# Refining a minibinder against a YwqK family antitoxin

The surface covered by this binder consisted mainly of β-strands, with nearby loops and a hydrophobic stretch near the target's N-terminus. The target was a toxin-antitoxin system YwqK family antitoxin from Pasteurellaceae, and the binder was an 88-residue design with three helices.

Target sequence: MKKALLFSFSLILSACSSVQNTQSTFIDPYPQITSIQDLPQEHRYKPKQCSPKFDKNGELDEVVSNGRRIKAKIKNHCIDEEVFIYHQNGQLHSNTPLVNGLAEGWSNGYTMDGVLRTRILYQKGETKLIQVYHNGQLVKEIK

Starting binder: MEEIIKKLISYLISQGIFSKKQVKKYQKVIERFAQELAEFIKEMEGENLSDEEKEKIAIAMFYAILHELIAVIAELEEEEEEKKKKKK

Structure prediction before any mutation:
């Protein structure tokens, strides 16, 4: 939960903290955050052990309350290798490769019919490139 | 609930996923996804799962929500551009 992409999750699961906003009255509720290093130390990923409470390697395979299924491999007490989430109809929704609990490499998102819809390239948990597809064709790149 | 929305917005801007202008324009869409995430996390509190299992499931759901948010906003922008072309 302490990974860069999960700054919001980290704060939600451990404790809510007030957002300090010194900006004007426009709708930007936060100071600018340009990288994971701009976050308070307690909300950053700490690359120690991921979780010593996972006793051994295995698979996490859970159906959650919204009907989606999450599959992940646990290696060295961490989510490592890849996380899979499935649509309610059982088709792949998305996959996200993880290294030491941080997103690394291409993460792909699919429609309920199995058609590629989005790709996100991560490096050490940071978003490096985003691709949006329409009908199997690349229509937009971000960064 | 408001904390989650603000933190998601900060993340989206800090990672360069959406500009401040896009966040302002699509704020209600972003808030809806943040609400879905918050409700999911709240429901996880009632599950008989370890704290670590809850954390990993929440991580997975965050990545899934990010894909959906990106796709939805891209579709909204495409629809808006098509309407402008038809007006010409």
């Amino acid at each position: 939960m302490k990974k860069a992409l999960l700054f919001s999750f980290s704060l939600i699961l451990s404790a809510c903290s007030s957002v300090q906003n010194t900006q004007s009255t426009f709708i930007d509720p936060y100071p600018q955050i340009t990288s994971i290093q701009d976050l308070p130390q307690e909300h950053r990923y700490k690359p120690k052990q991921c979780s010593p409470k996972f006793d051994k390697n295995g698979e996490l395979d859970e159906v959650v309350s919204n009907g989606r299924r999450i599959k992940a491999k646990i290696k060295n007490h961490c989510i490592d290798e890849e996380v899979f989430i499935y649509h309610q109809n059982g088709q792949l929704h998305s996959n996200t490769p993880l290294v030491n609990g941080l997103a690394e490499g291409w993460s792909n998102g699919y429609t309920m019919d199995g058609v590629l819809r989005t790709r996100i390239l991560y490096q050490k948990g940071e978003t490096k490139l985003i691709q949006v597809y329409h009908n199997g064709q690349l229509v937009k790149e971000i960064k | 609930m408001e904390e989650i929305i603000k933190k998601l917005i900060s993340y989206l801007i800090s990672q360069g996923i959406f500009s401040k202008k896009q966040v302002k324009k699509y704020q209600k869409v972003i808030e809806r996804f943040a609400q879905e995430l918050a409700e999911f996390i709240k429901e996880m509190e009632g599950e008989n799962l370890s704290d670590e299992e809850k954390e990993k499931i929440a991580i997975a759901m965050f990545y899934a929500i990010l894909h959906e948010l990106i796709a939805v906003i891209a579709e909204l922008e495409e629809e808006e551009e098509e309407k402008k072309k038809k007006k010409k």

All structures and effects described here came from computation, not from experiment. Each trial made several replacements in the parent sequence, meaning the best design so far, and was compared with it.

## Trial 1

With I9W, F40L, F62Y and A64L, predicted affinity was far lower. In the parent sequence, Ile9, Phe40, Phe62 and Ala64 had rested against target Tyr30, Val64, Phe9 and Ile85, respectively. The variant could not be placed reliably, so its contacts were unknown. Three of these side chains grew, making crowding a possible cause. The parent sequence stayed.

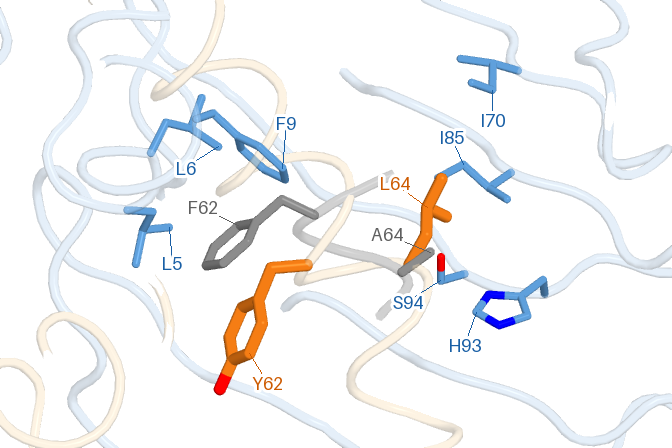
A64L and F62Y near target Phe9, Ile70, Ile85 and His93, with the variant laid onto the earlier pose (old side chains gray, new ones orange, target residues blue). Throughout, dashed lines are the polar contacts of just the one model drawn; the text follows the consensus of the predictions, so the two can differ.

## Trial 2

Q27R, K42Q, E68D and E82K had a positive predicted effect. On the binder's third helix, Glu68 had formed a salt bridge with target Arg68 and a hydrogen bond with His93. Asp68 kept both and added a salt bridge to target Arg117, suggesting that the shorter acid fitted better between the arginines. The other three positions had no lasting target contact, but the binder also shifted and gained packing elsewhere, so E68D could not take sole credit. All four replacements were carried forward.

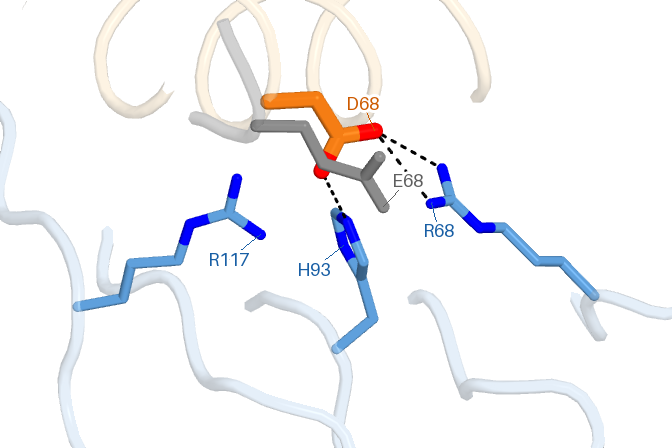
E68D with target Arg68, His93 and Arg117.

## Trial 3

The variant carrying E2Q, F40V, I57L and A64L was a much poorer predicted binder and was discarded. Val40, on the second helix, only grazed target Val64, where Phe40 had packed. Leu57 lost target Leu60, while position 2 stayed off the interface. Leu64 reached beyond target Ile85 to Arg68 and His93, both partners of binder Asp68, so its extra bulk may have intruded on that polar site.

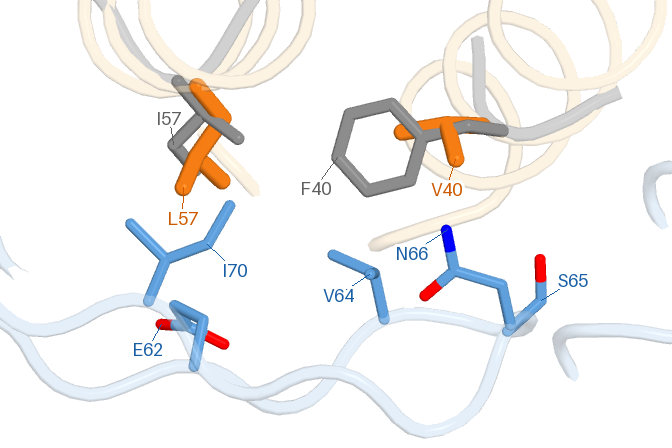
I57L and F40V near target Glu62, Val64, Ser65 and Ile70, with the old binder laid onto the new pose.

## Trial 4

For I4T, K20M, A64V and E78N, the predicted effect was strongly negative. Binder Lys20 had formed a salt bridge with target Asp28 and backbone hydrogen bonds with Tyr30 and Pro31; Met20 merely packed against Ile33 and Thr34. Asn78 lost Glu78's hydrogen bond to target His134, and position 4 made no stable contact. Like leucine before it, Val64 pressed on target Arg68 and His93, again suggesting limited room. Nothing was kept.

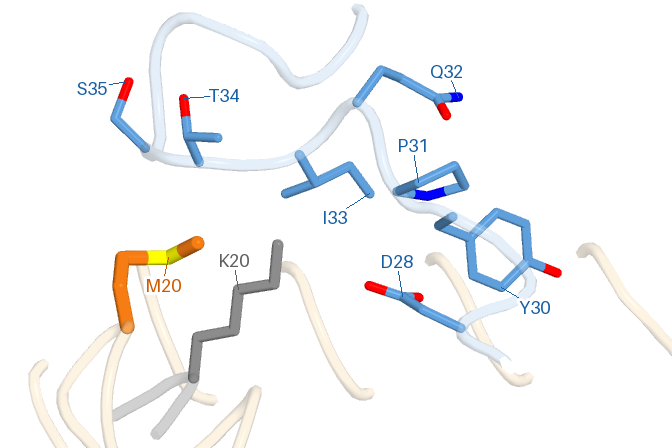
K20M beside target Asp28, Tyr30, Pro31, Ile33 and Thr34.

## Trial 5

I5S, E55W, I59W and Y63F lowered predicted affinity. Trp55 added target Val19 to the existing Phe54 contact, and Trp59 exchanged target Ile79 for Phe26, Pro52 and Phe54. Phe63, lacking tyrosine's hydroxyl, kept target Thr96 but traded Tyr122 for Val83. Position 5 had no regular partner. The added aromatic packing evidently did not compensate for the other changes, and the parent sequence stood.

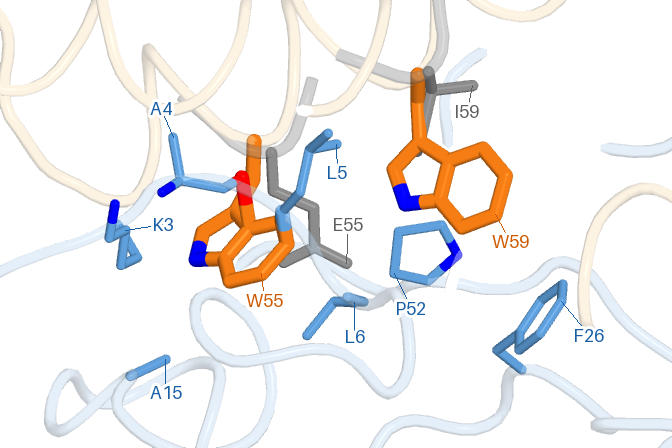
E55W and I59W near target Leu5, Leu6, Phe26 and Pro52.

## Trial 6

After I4V, E55K and K56S, predicted affinity was essentially unchanged. Lys55 lost Glu55's packing on target Phe54. Lys56 had lain against target Phe54, Ile74 and Ile79, whereas the small Ser56 touched Cys78 and hydrogen-bonded to the Ile79 backbone. Position 4 remained uninvolved. Gains elsewhere, including binder Met61 against target Val64, may have balanced the losses. The variant was not adopted.

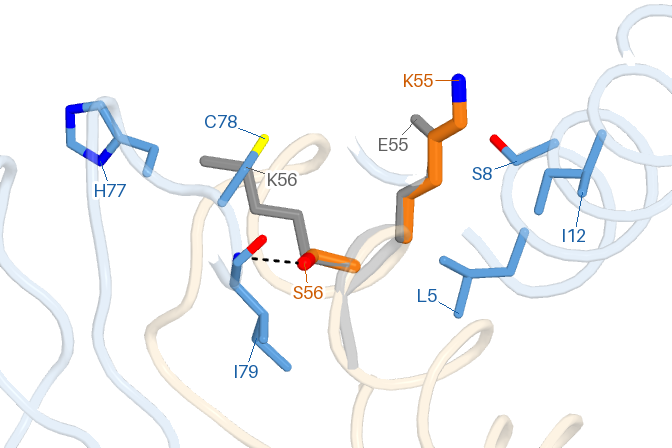
K56S and E55K near target Ile12, Cys78 and Ile79, with the old binder laid onto the new pose.

## Trial 7

M1K, E75K and E77R produced a far poorer predicted binder. Glu77, late in the binder's third helix, had formed a salt bridge with target Lys140, and Arg77 put a positive charge beside that lysine instead. Turning attraction into repulsion was the likeliest cause, although it was not tested alone. Positions 1 and 75 had no persistent contacts before or after. The parent sequence was retained.

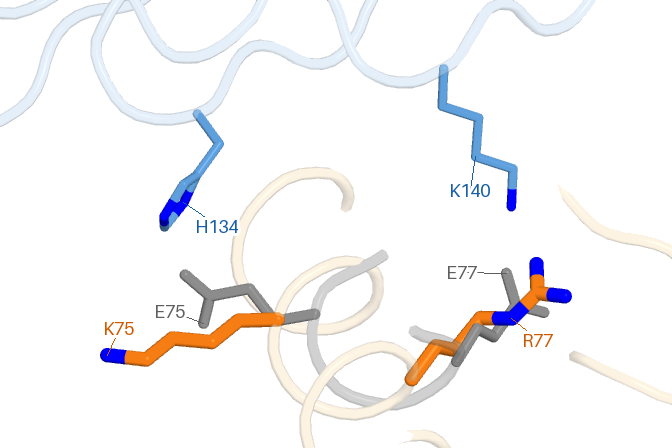
E77R and E75K with target His134 and Lys140.

## Trial 8

The predicted effect of K7L, R27Q, E31R and E43W was neutral. Only position 43 engaged the target consistently. Glu43 had hydrogen-bonded to Ser65 in a target loop, while Trp43 gave up that bond and packed on Val64 and Ser65. The bond therefore seemed dispensable, or replaceable by packing. None of these replacements was carried forward.

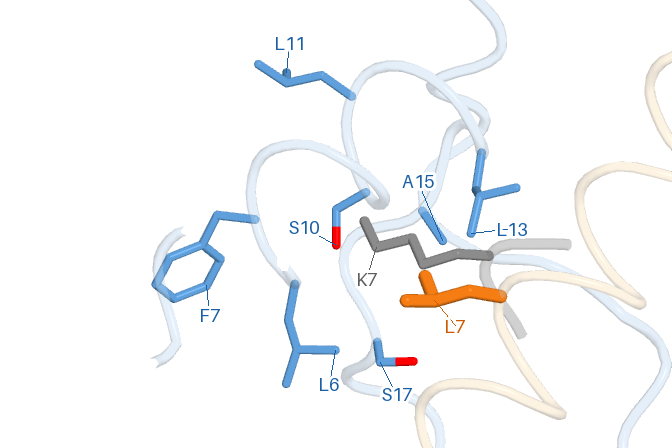
K7L near target Leu6, Phe7, Ser10, Leu11 and Leu13.

## Trial 9

Predicted affinity was lower with S10I, E52D and D68G. Ile10 packed on target Tyr30, which Ser10 had only brushed, but Asp52 lost Glu52's contacts with target Lys53, Phe54 and Asp55. Gly68, having no side chain, gave up the salt bridges to target Arg68 and Arg117 and the hydrogen bond to His93. Binder Glu36 picked up Arg68, apparently without making up the loss. The variant was dropped.

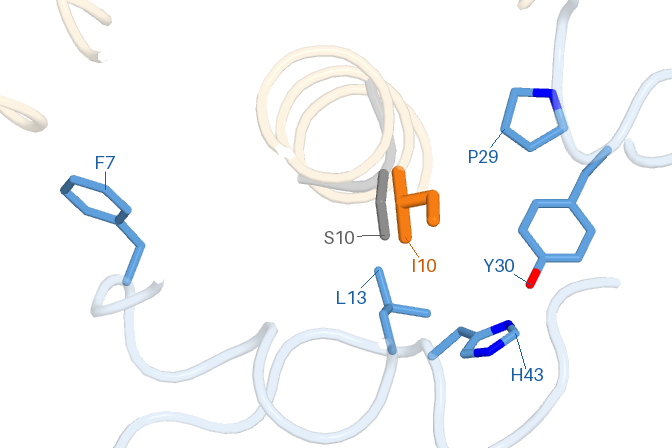
S10I near target Pro29, Tyr30 and His43.

## Trial 10

K6I, Y11S, L37K and I59A gave a negative predicted effect. On the binder's first helix, Ile6 moved from Lys6's partner, target Pro29, to Tyr30 and His43. Ser11 kept little of Tyr11's packing on target Tyr45, and Ala59 no longer reached target Ile79. Position 37 had no firm contact either way. Shrinking two large side chains plausibly cost useful packing, and the parent sequence remained.

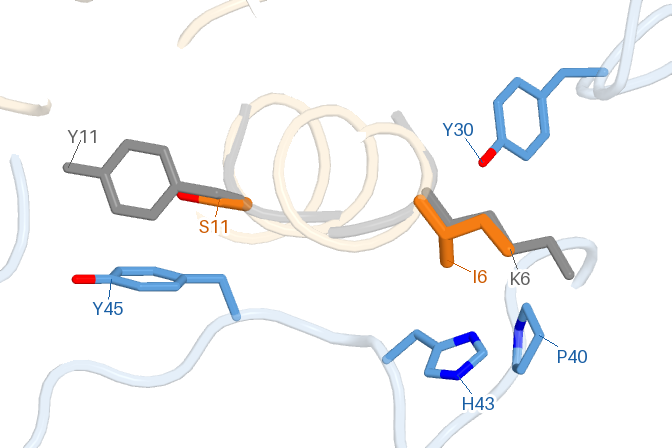
K6I and Y11S near target Tyr30, His43 and Tyr45, with the old binder laid onto the new pose.

## Trial 11

Introducing E43D, L49K and E75Q yielded a better predicted binder. Leu49, in the loop before the binder's third helix, had lacked a stable partner, but Lys49 formed a salt bridge with target Glu62. A positive charge probably helped here because binder Glu47 and Glu53 also lay near that acid. Asp43 still packed on target Ser65 without the hydrogen bond, and Gln75 stayed free. As the pose shifted, binder Phe40 gained target Asn66, while binder Glu52 lost its packing and its unfavorable approach to target Asp55. The replacements were not tested separately, and all three entered the parent sequence.

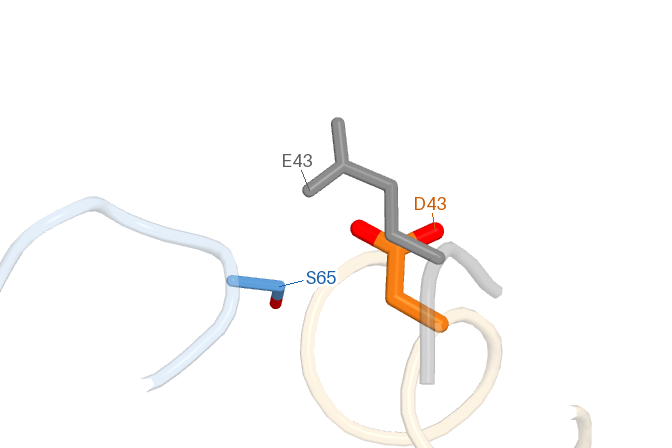
E43D beside target Ser65.

## Trial 12

A38L, D43H and D51E left predicted affinity lower. His43 lost Asp43's packing on target Ser65 and scarcely reached Glu62. Glu51 just grazed target Leu5, and position 38 had no consistent contact. Binder Phe40 also slipped off target Asn66, and Ala60 off Ile70, so poorer seating may have been responsible. The variant was set aside.

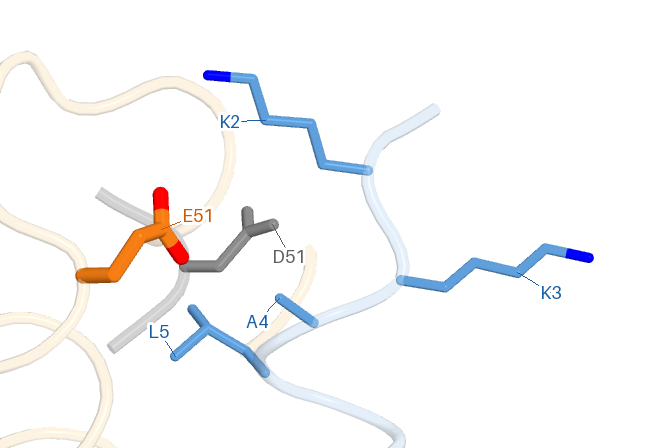
D51E near target Lys2, Lys3, Ala4 and Leu5.

## Trial 13

The combination of I4V, A38L and E47F was a poorer predicted binder. Val4 packed on target Ile12 and Cys16, where Ile4 had barely reached Ile12, and Leu38 newly touched Cys16. Phe47 replaced Glu47's repulsion from target Glu62 with packing. However, binder Lys49 lost its salt bridge to Glu62, and binder Ala60 left target Ile70, which may have outweighed those gains. The parent sequence was kept.

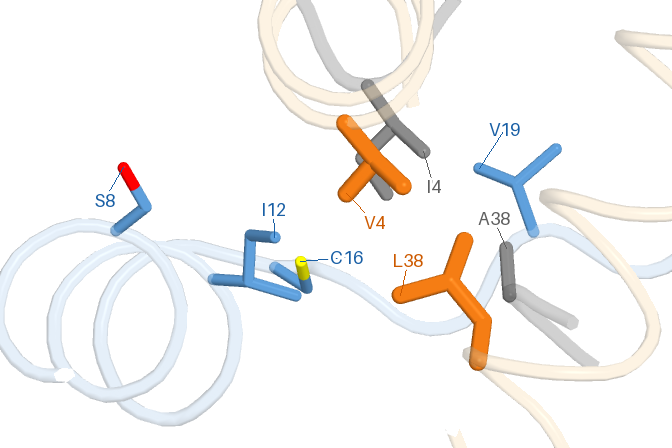
I4V and A38L near target Ser8, Ile12, Cys16 and Val19.

## Trial 14

With K7R, Q15V, K49Q and A71S, the predicted effect was sharply negative. Binder Gln15 had hydrogen-bonded to both the side chain and backbone of target Thr127, which valine's side chain could not do. Gln49 reduced the salt bridge with target Glu62 to a hydrogen bond. Arg7 kept target Leu13 but exchanged Ile12 for a hydrogen bond to Ser10, while Ser71 packed on target Arg117 as Ala71 had. The weakened polar links were the most plausible explanation. Nothing was carried forward.

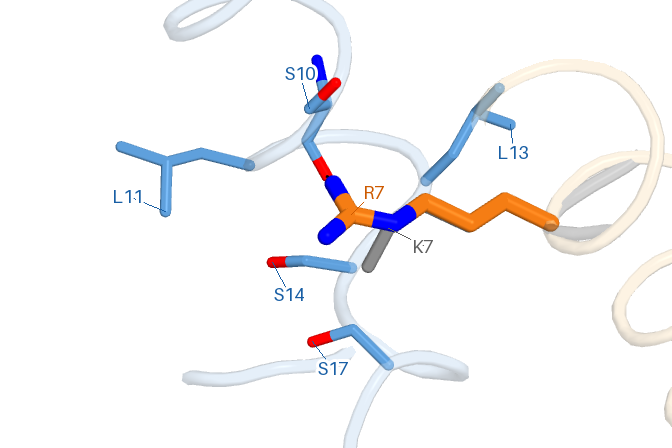
K7R near target Ser10, Leu11 and Leu13, with the old binder laid onto the new pose.

## Trial 15

I5L, K20E and E47F resulted in lower predicted affinity. In this parent sequence and the variant alike, positions 5 and 20 had no steady partners. Phe47 packed on target Leu60 and Glu62, but binder Lys49 again lost its salt bridge, and binder Phe40 moved from target Val64 and Asn66 to Ile70. The repetition suggested that the ring competed with the lysine for Glu62. The variant was not retained.

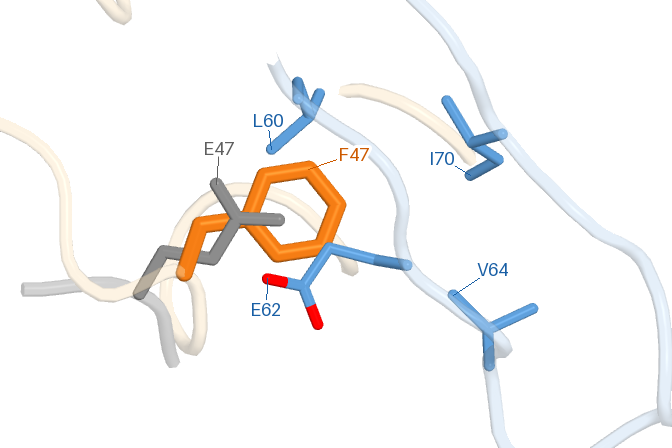
E47F with target Leu60, Glu62, Val64 and Ile70, the old binder laid onto the new pose.

## Trial 16

I9E, S10A and I59F made no appreciable difference to predicted affinity. Positions 9 and 10 had no lasting contacts in either model. Phe59 packed on target Ile12 and Pro52 in place of Ile59's partner, Leu11, while binder Tyr63 lost target Ala103 and Tyr122. Gains and losses appeared to cancel, and the parent sequence stayed.

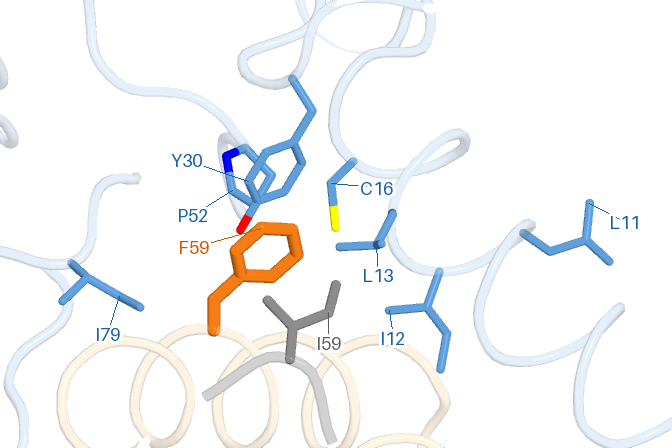
I59F near target Leu11, Ile12, Pro52 and Ile79.

## The resulting design

The best design came from trial 11 and carried Q27R, K42Q, E43D, L49K, E68D, E75Q and E82K. It was a better predicted binder than the start, with a confidently modelled interface.

Final binder: MEEIIKKLISYLISQGIFSKKQVKKYRKVIERFAQELAEFIQDMEGENKSDEEKEKIAIAMFYAILHDLIAVIAQLEEEEEKKKKKKK

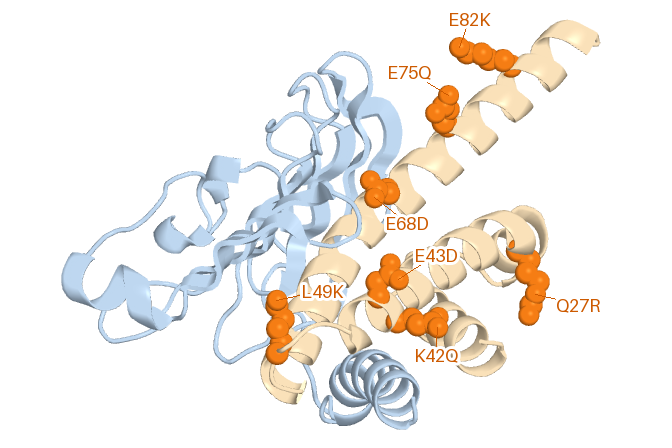
The whole final complex, with the target pale blue, the binder pale orange and side chains differing from the start as orange spheres.

## What the predictions favored

The third helix carried most of the interface. Binder Ala60, Tyr63, Leu66, Ile70 and Ala74 supplied nonpolar packing across a surface including target Ile70, Val83, Tyr122, Ile120, Ile130 and Val132. Binder His67 hydrogen-bonded to target Ser107 and Thr118. Most of this core was never varied, so its importance was inferred from contacts.

Around it, the predictions favored complementary polar groups: a short acid at binder position 68 for target Arg68, Arg117 and His93, an acid at 77 for Lys140, lysine at 49 for Glu62, and glutamine at 15 for Thr127. They also favored a small alanine at binder position 64 against target Ile85, and phenylalanine at 40 against target Val64.

The changes to avoid were extra bulk at binder position 64, a positive charge facing target Lys140, loss of the acid at 68, and phenylalanine at 47. Since replacements always came in groups, each preference remained an inference, but added hydrophobic contact repeatedly failed to raise predicted affinity when salt bridges were lost alongside it.